A nanobody against a polymer-forming cytoskeletal protein from Actinomycetes

The surface this nanobody covers is made almost entirely of loops, where methionines and valines lie among glycines, histidines and small polar residues. It belongs to a polymer-forming cytoskeletal protein from Actinomycetes, and the sequence here may be just one domain of that protein.

The target: MRTENGKIENRTTLTEYLQLHGMWVGDCTVTHGAHLQLHGTITGDLTVGKGSTATVHGMVSGHLTAIGRVEVAGMVVGRATGGGLTVARGAHVGR

The starting nanobody, 113 residues long: QVQLQESGGGLVQAGGSLRLSCAASGNTFSTMIMGWYRQAPGKEREFVAAILPDGTTYYADSVKGRFTISRDNAKNTVYLQMNSLKPEDTAVYYCASMNGGYWGQGTQVTVSS

Computed backbone of the complex, before any changes:
Amino acid sequence: MRTENGKIENRTTLTEYLQLHGMWVGDCTVTHGAHLQLHGTITGDLTVGKGSTATVHGMVSGHLTAIGRVEVAGMVVGRATGGGLTVARGAHVGR
Amino acid sequence: QVQLQESGGGLVQAGGSLRLSCAASGNTFSTMIMGWYRQAPGKEREFVAAILPDGTTYYADSVKGRFTISRDNAKNTVYLQMNSLKPEDTAVYYCASMNGGYWGQGTQVTVSS
Repeated sequence: MRTENGKIENRTTLTEYLQLHGMWVGDCTVTHGAHLQLHGTITGDLTVGKGSTATVHGMVSGHLTAIGRVEVAGMVVGRATGGGLTVARGAHVGR
Repeated sequence: QVQLQESGGGLVQAGGSLRLSCAASGNTFSTMIMGWYRQAPGKEREFVAAILPDGTTYYADSVKGRFTISRDNAKNTVYLQMNSLKPEDTAVYYCASMNGGYWGQGTQVTVSS
């Protein structure tokens, strides 16, 4: 639904569908059944709550916690944990 | 605050090469995850490449084998060597700090057929 090529600042939660090609500055929590399609970058940590989902084609510069379903096809620099996590062939996940 | 300034863009024929540079201001460059995005007219901005402080690199599939990202921490500079350029590589290229949340104003790369 919503596509963003710029920066999103001063937000900590995502409660809607977002296709992000730009940057989310800081930590991002995806909640309330929302979906993040990440082609750009989360500069902090990404948490995906139960009932919410994300696809990571770009980069998470911090840690990923996947309670909801998250497919990583890009890069997570930090740790990636959680029962909802799927890591595609060729993706990069730290530790 | 960090400021990023790209240079090295221009017009090149398909099959040619260009080297982009990005100078960063500030005193935290050595801890930055540096990278490049690009945006072609009428298209969404897309990730191109990143380099971590320890030198680890990551590339978008569309540029693997053709582009090389590198960094020189003494000069606070990140580079993008672009070889075997194609018309579809035509875009404004943006240097970025992937953990700092900054990007520059961009430099135009135009690849003619």

Every structure and every effect on binding described here comes from computation, with no experiment behind it. Residues are numbered sequentially along each chain, not by an antibody scheme.

In the starting model, the nanobody uses both its variable loops, the CDRs, and its framework. I33 in CDR1 and L52 in CDR2 rest against target V77, while Y58 in CDR2 meets target M75. In CDR3, M98 lies on target T41 and M59, its backbone hydrogen-bonded to target S61, and the backbone of G101 bonds to target K7.

From the framework, Y37 covers target G40 and hydrogen-bonds to target T41, and W103 sits on target G22 and M23. Binder E44 bonds to target N5 and leans on target H21, which also bonds to the backbone of binder R45. Each step makes one mutation in the best design so far and is judged against that design.

What does A50D, an aspartate in CDR2, do? It is predicted to impair binding, so the starting design stays. The alanine only grazes target M59, and with aspartate the nanobody cannot be placed on the target with confidence. A plausible reason is that a charged group would lose water here and find only methionine in return.

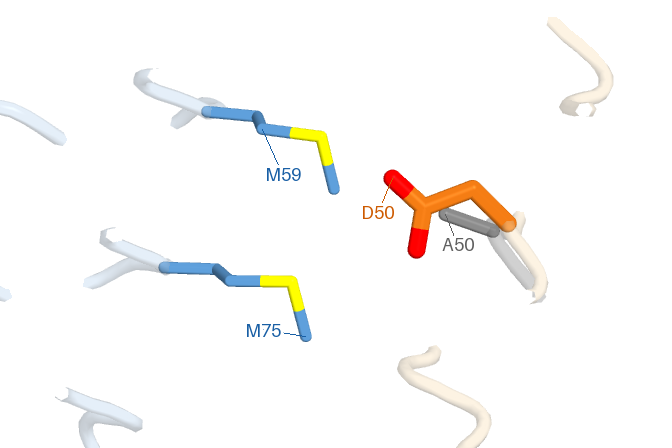
A50D laid onto the earlier design's pose, with the old side chain in gray, the new one in orange, and target M59 and M75 in blue. Throughout, dashed lines are the polar contacts of just the one model drawn; the text goes by what most predictions agree on, which may be fewer bonds.

How does N99K, a lysine in CDR3, fare? It scores above the starting design and is carried forward. Asparagine and lysine both just brush target T43 and S61, and the neighboring binder M98 loses its packing against target T41. Lysine adds length and positive charge, but the contacts do not explain the gain.

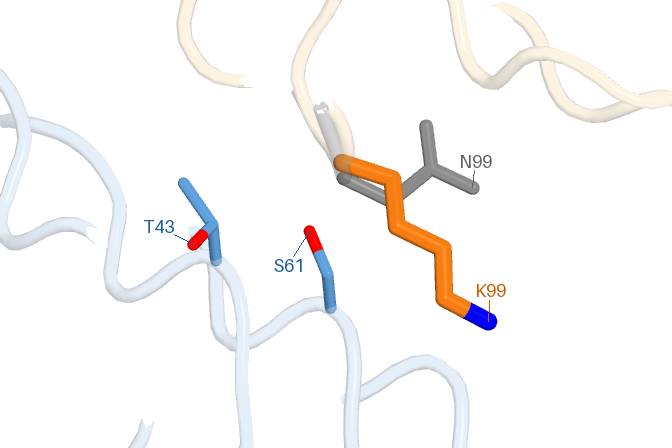
N99K beside target T43 and S61.

What about a lysine at the base of CDR3, A96K? This mutation is predicted to be strongly deleterious and is dropped. The alanine makes faint contact with target M23, whereas the lysine variant has no reliable pose. The likely trouble is that a long, charged chain cannot be housed where a methyl group sat.

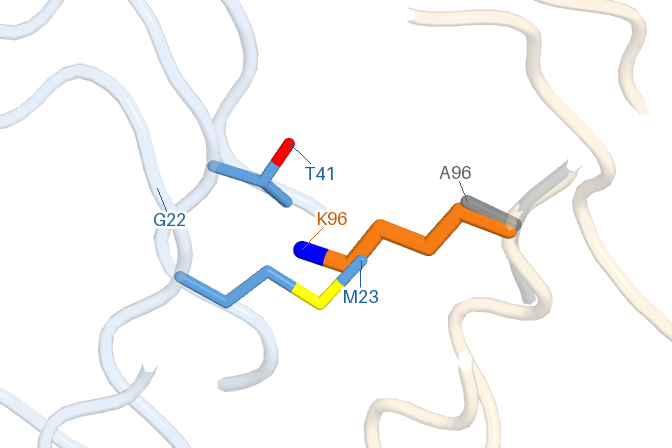
A96K laid onto the earlier design's pose, with target G22, M23 and T41.

What happens when K99S shortens the side chain at position 99? The variant scores below the best design so far, and lysine stays. The pose shifts, trading light contact with target T43 and S61 for equally light contact with target H39, H57 and G58. Binder E44 and R45 lose their hydrogen bonds to target N5, and binder W103 comes away from target K7. These losses elsewhere may be the real cost.

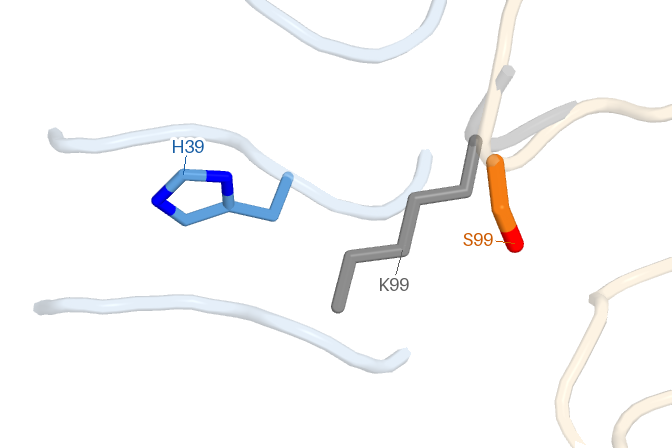
K99S near target H39, with the old binder laid onto the new pose.

How does M98L, an exchange of hydrophobic residues in CDR3, turn out? It is predicted to improve binding and joins N99K in the best design so far. Leucine keeps the packing on target M59 and the backbone hydrogen bond to target S61, while binder W103 gains contact with target G6. Being branched and less flexible than methionine, leucine may give up less freedom as it settles against the target.

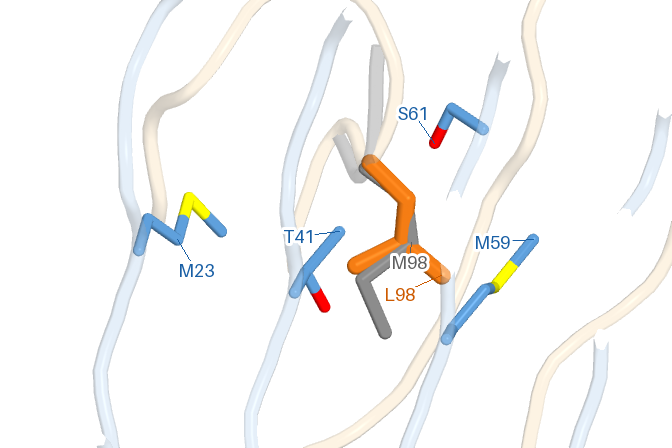
M98L among target M23, T41, M59 and S61.

What does asparagine do at the base of CDR3, in A96N? It scores far below the best design so far, so alanine remains. The glancing contact with target M23 gives way to a complex too uncertain to interpret. Asparagine is neutral and shorter than lysine, which suggests that this position resists added bulk or polarity even without a charge.

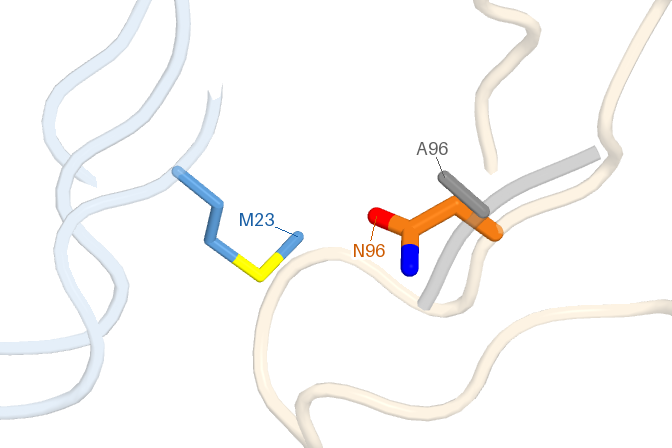
A96N next to target M23.

What follows from an aromatic ring at position 99, K99Y? It is predicted to impair binding severely and is not kept. Where lysine skims target T43 and S61, tyrosine skims only T43. The pose shifts as well, separating binder Y58 from target G74 and binder W103 from target G6. The bulky ring may be disturbing how the whole nanobody sits.

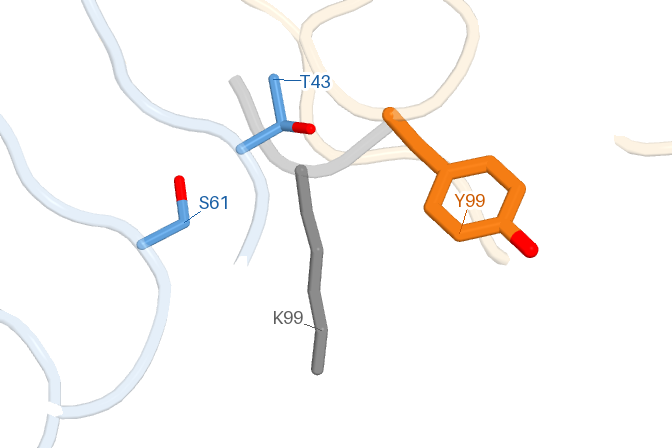
K99Y with target T43 and S61.

How does position 98 respond to a charge, L98K? The mutation is predicted to be highly deleterious, and leucine stays. Leucine lies against target M59 and bonds through its backbone to target S61, but the lysine variant yields no trustworthy pose. Although lysine has a long hydrocarbon stem, its charged tip is probably a poor partner for the target's methionine.

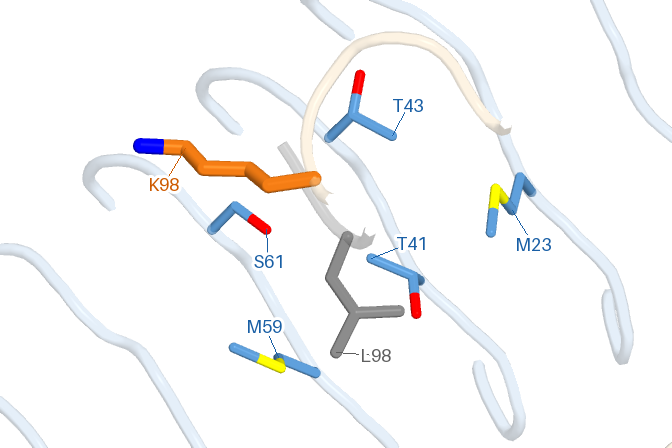
L98K laid onto the earlier design's pose, with target M23, T41, T43, M59 and S61.

What comes of G100S, which gives a CDR3 glycine a side chain? It is predicted to be beneficial and is carried forward with N99K and M98L. The glycine has no consistent contact with the target, and the serine only just reaches target V25. That touch may help, or serine may steady the loop by restricting its backbone, but so little contact cannot settle the matter.

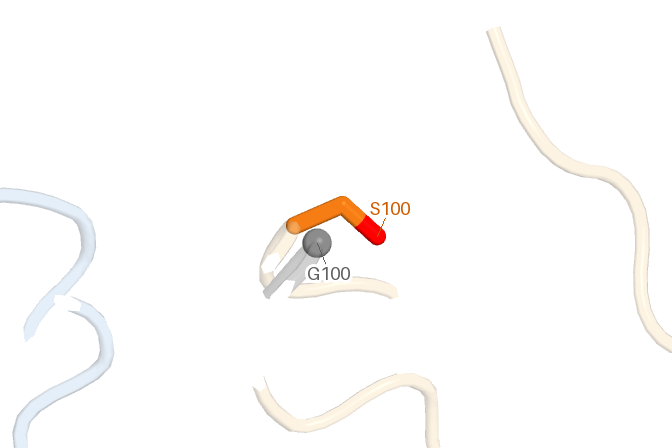
G100S, with no target residue close enough to be drawn.

What is the effect of moving a branch point in CDR1, with I33L? The variant scores below the best design so far and is set aside. Isoleucine lies against target M59 and V77, while leucine keeps M59 and exchanges V77 for target S61. Binder F47 gains contact with target M75, but binder R45, L52 and Y58 lose their packing on target N5, M75 and G74, respectively. The two side chains are isomers, so shape seems to matter here.

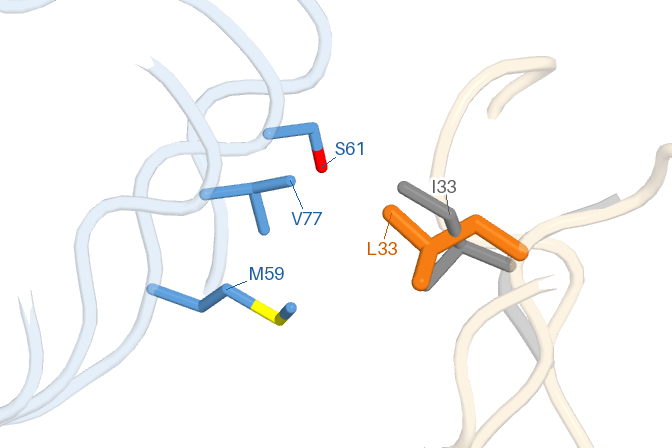
I33L with target M59, S61 and V77.

How does a phenyl ring do at position 98, in L98F? It is predicted to impair binding, so leucine is retained. In the best design so far, leucine rests on both T41 and M59 of the target and keeps its backbone bond to target S61. Phenylalanine does all the same things, leaving the drop unexplained by contacts. A flat, rigid ring may simply fit less comfortably.

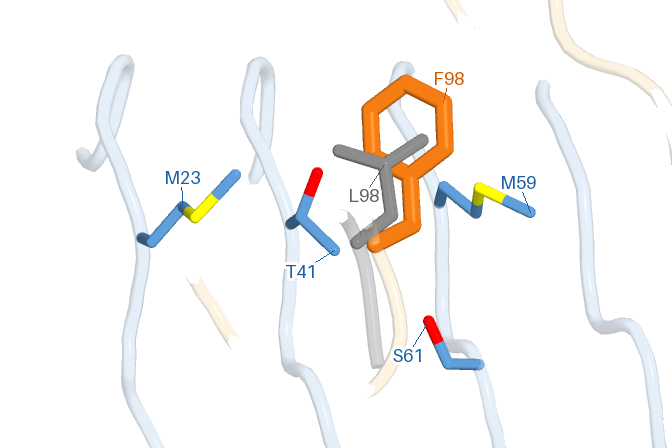
L98F among target M23, T41, M59 and S61.

What does a polar residue bring to CDR1, with I33N? The mutation is predicted to be deleterious, and isoleucine stays. Asparagine still meets target M59 but no longer packs against target V77. Leucine loses that same contact, which supports the idea that isoleucine is useful because it spans both of these nonpolar target residues.

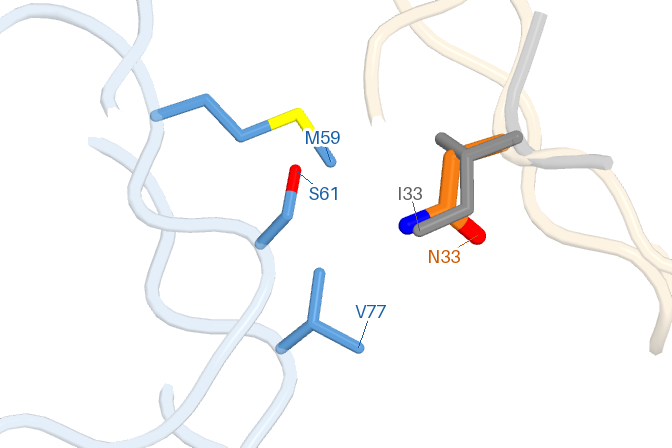
I33N with target M59, S61 and V77.

Where does tyrosine at position 98, L98Y, land? It scores far below the best design so far and is discarded. Tyrosine keeps the packing on target T41 and M59 and adds target M23, but the backbone hydrogen bond to target S61 disappears. Phenylalanine preserves that bond, so making room for the extra hydroxyl may pull the backbone out of position. Touching more of the target does not guarantee a better prediction.

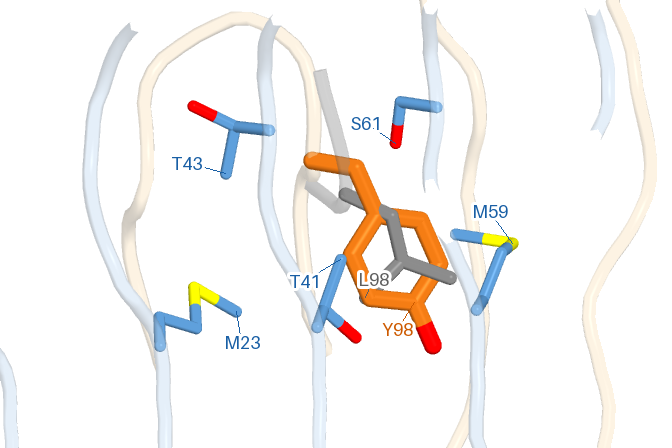
L98Y among target M23, T41, T43, M59 and S61.

How does histidine compare with lysine, in K99H? It is predicted to impair binding, and lysine remains. Both side chains make only marginal contact with target T43 and S61, so the contacts offer no explanation. Lysine has now outscored asparagine, serine, tyrosine and histidine, perhaps because of its flexible reach or its full positive charge.

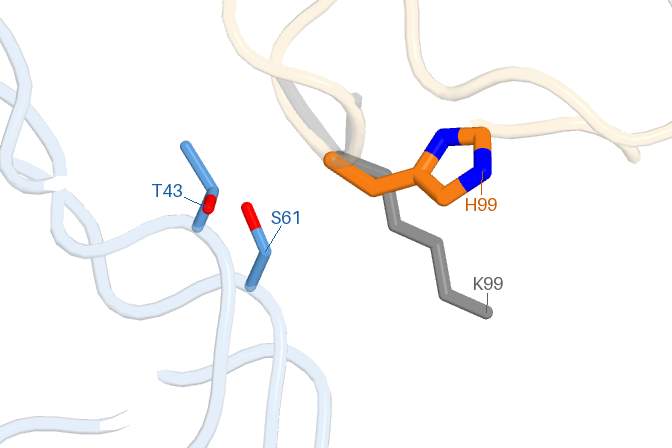
K99H beside target T43 and S61.

What happens when S97I puts a branched hydrophobic residue into CDR3? The change is predicted to be strongly deleterious and is not adopted. Serine and isoleucine alike merely graze target M23, but their neighbors' contacts change. Binder K99 now packs against target S61 and hydrogen-bonds to its backbone, while binder L98 loses target T41. The larger side chain may reshape the loop at a cost that the new contacts cannot repay.

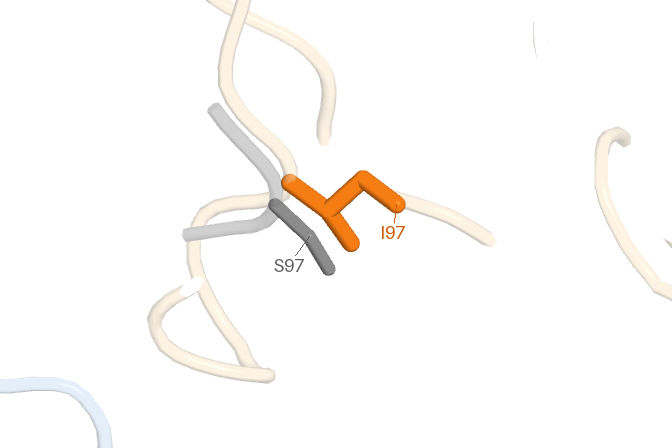
S97I, with no target residue near enough to be drawn.

What if L98G takes away the side chain at position 98? It is predicted to impair binding greatly, so leucine is kept. Leucine rests on target T41 and M59 and bonds through its backbone to target S61, while the glycine variant settles into no convincing pose. Glycine offers nothing to pack with and may also loosen the loop, either of which could account for the loss.

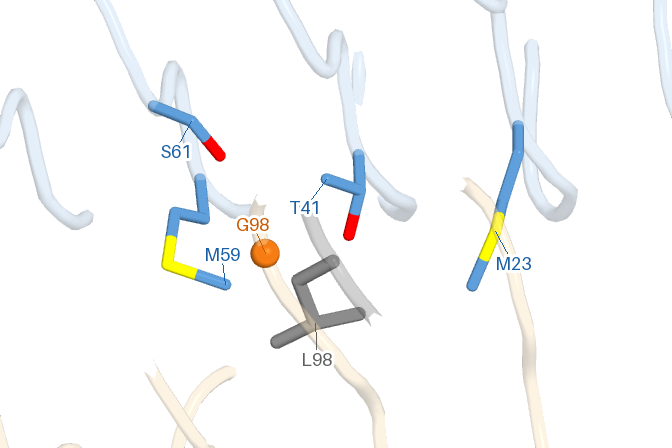
L98G among target M23, T41, M59 and S61.

What does aspartate do in place of a CDR3 glycine, in G101D? It scores far below the best design so far, and glycine stays. The glycine's backbone hydrogen-bonds to target K7, whereas the variant has no dependable pose. Aspartate could in principle pair with that lysine, but this spot may need glycine's small size or backbone freedom, and nearby target E9 could repel an acid.

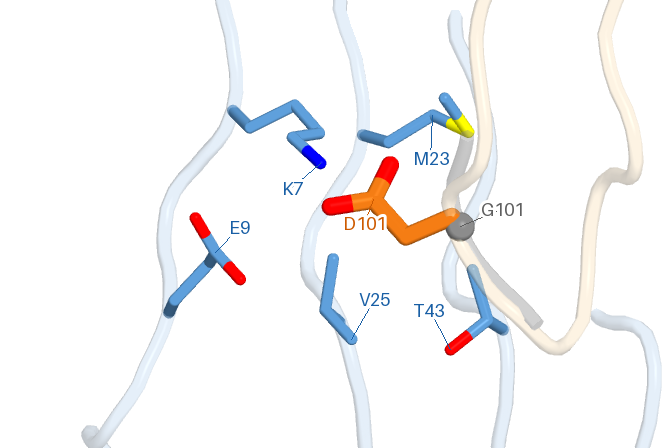
G101D laid onto the earlier design's pose, with target K7, E9, M23, V25 and T43.

The best design overall carries M98L, N99K and G100S, three adjacent mutations in CDR3. It scores far above the starting nanobody, and its interface is predicted with moderate confidence.

The final sequence: QVQLQESGGGLVQAGGSLRLSCAASGNTFSTMIMGWYRQAPGKEREFVAAILPDGTTYYADSVKGRFTISRDNAKNTVYLQMNSLKPEDTAVYYCASLKSGYWGQGTQVTVSS

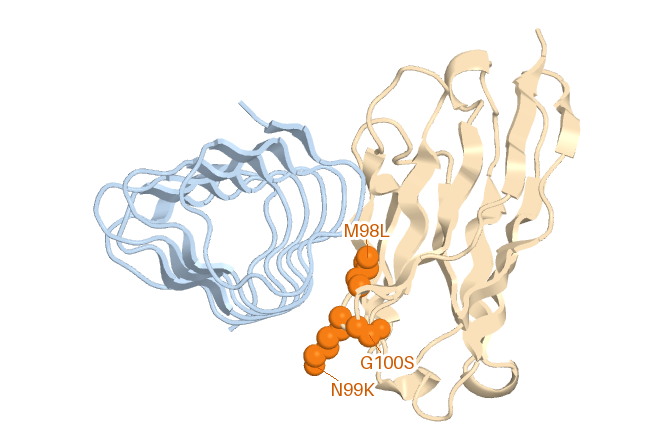
The whole final complex, with the target in pale blue, the binder in pale orange, and the side chains that differ from the start as orange spheres.

Against this target, the predictions favor medium-sized, branched hydrophobic side chains around target M59. Leucine at binder position 98 covers target T41 and M59 while its backbone bonds to target S61, and isoleucine at position 33 spans target M59 and V77. Binder L52 and Y58 extend the packing over target G74, M75 and V77, and framework residues Y37, E44, R45 and W103 supply further contacts, though no step tests those positions. Elsewhere in CDR3, the predictions favor small residues at 96 and 97, lysine at 99, serine at 100 and glycine at 101, even though positions 96, 97, 99 and 100 make little direct contact.

They argue against aspartate at binder position 50 or 101, added bulk at 96 or 97, a ring, a charge or a missing side chain at 98, and replacements at 33 that give up target V77. Extra contacts seem worth little when they displace the packing and backbone hydrogen bonds already in place.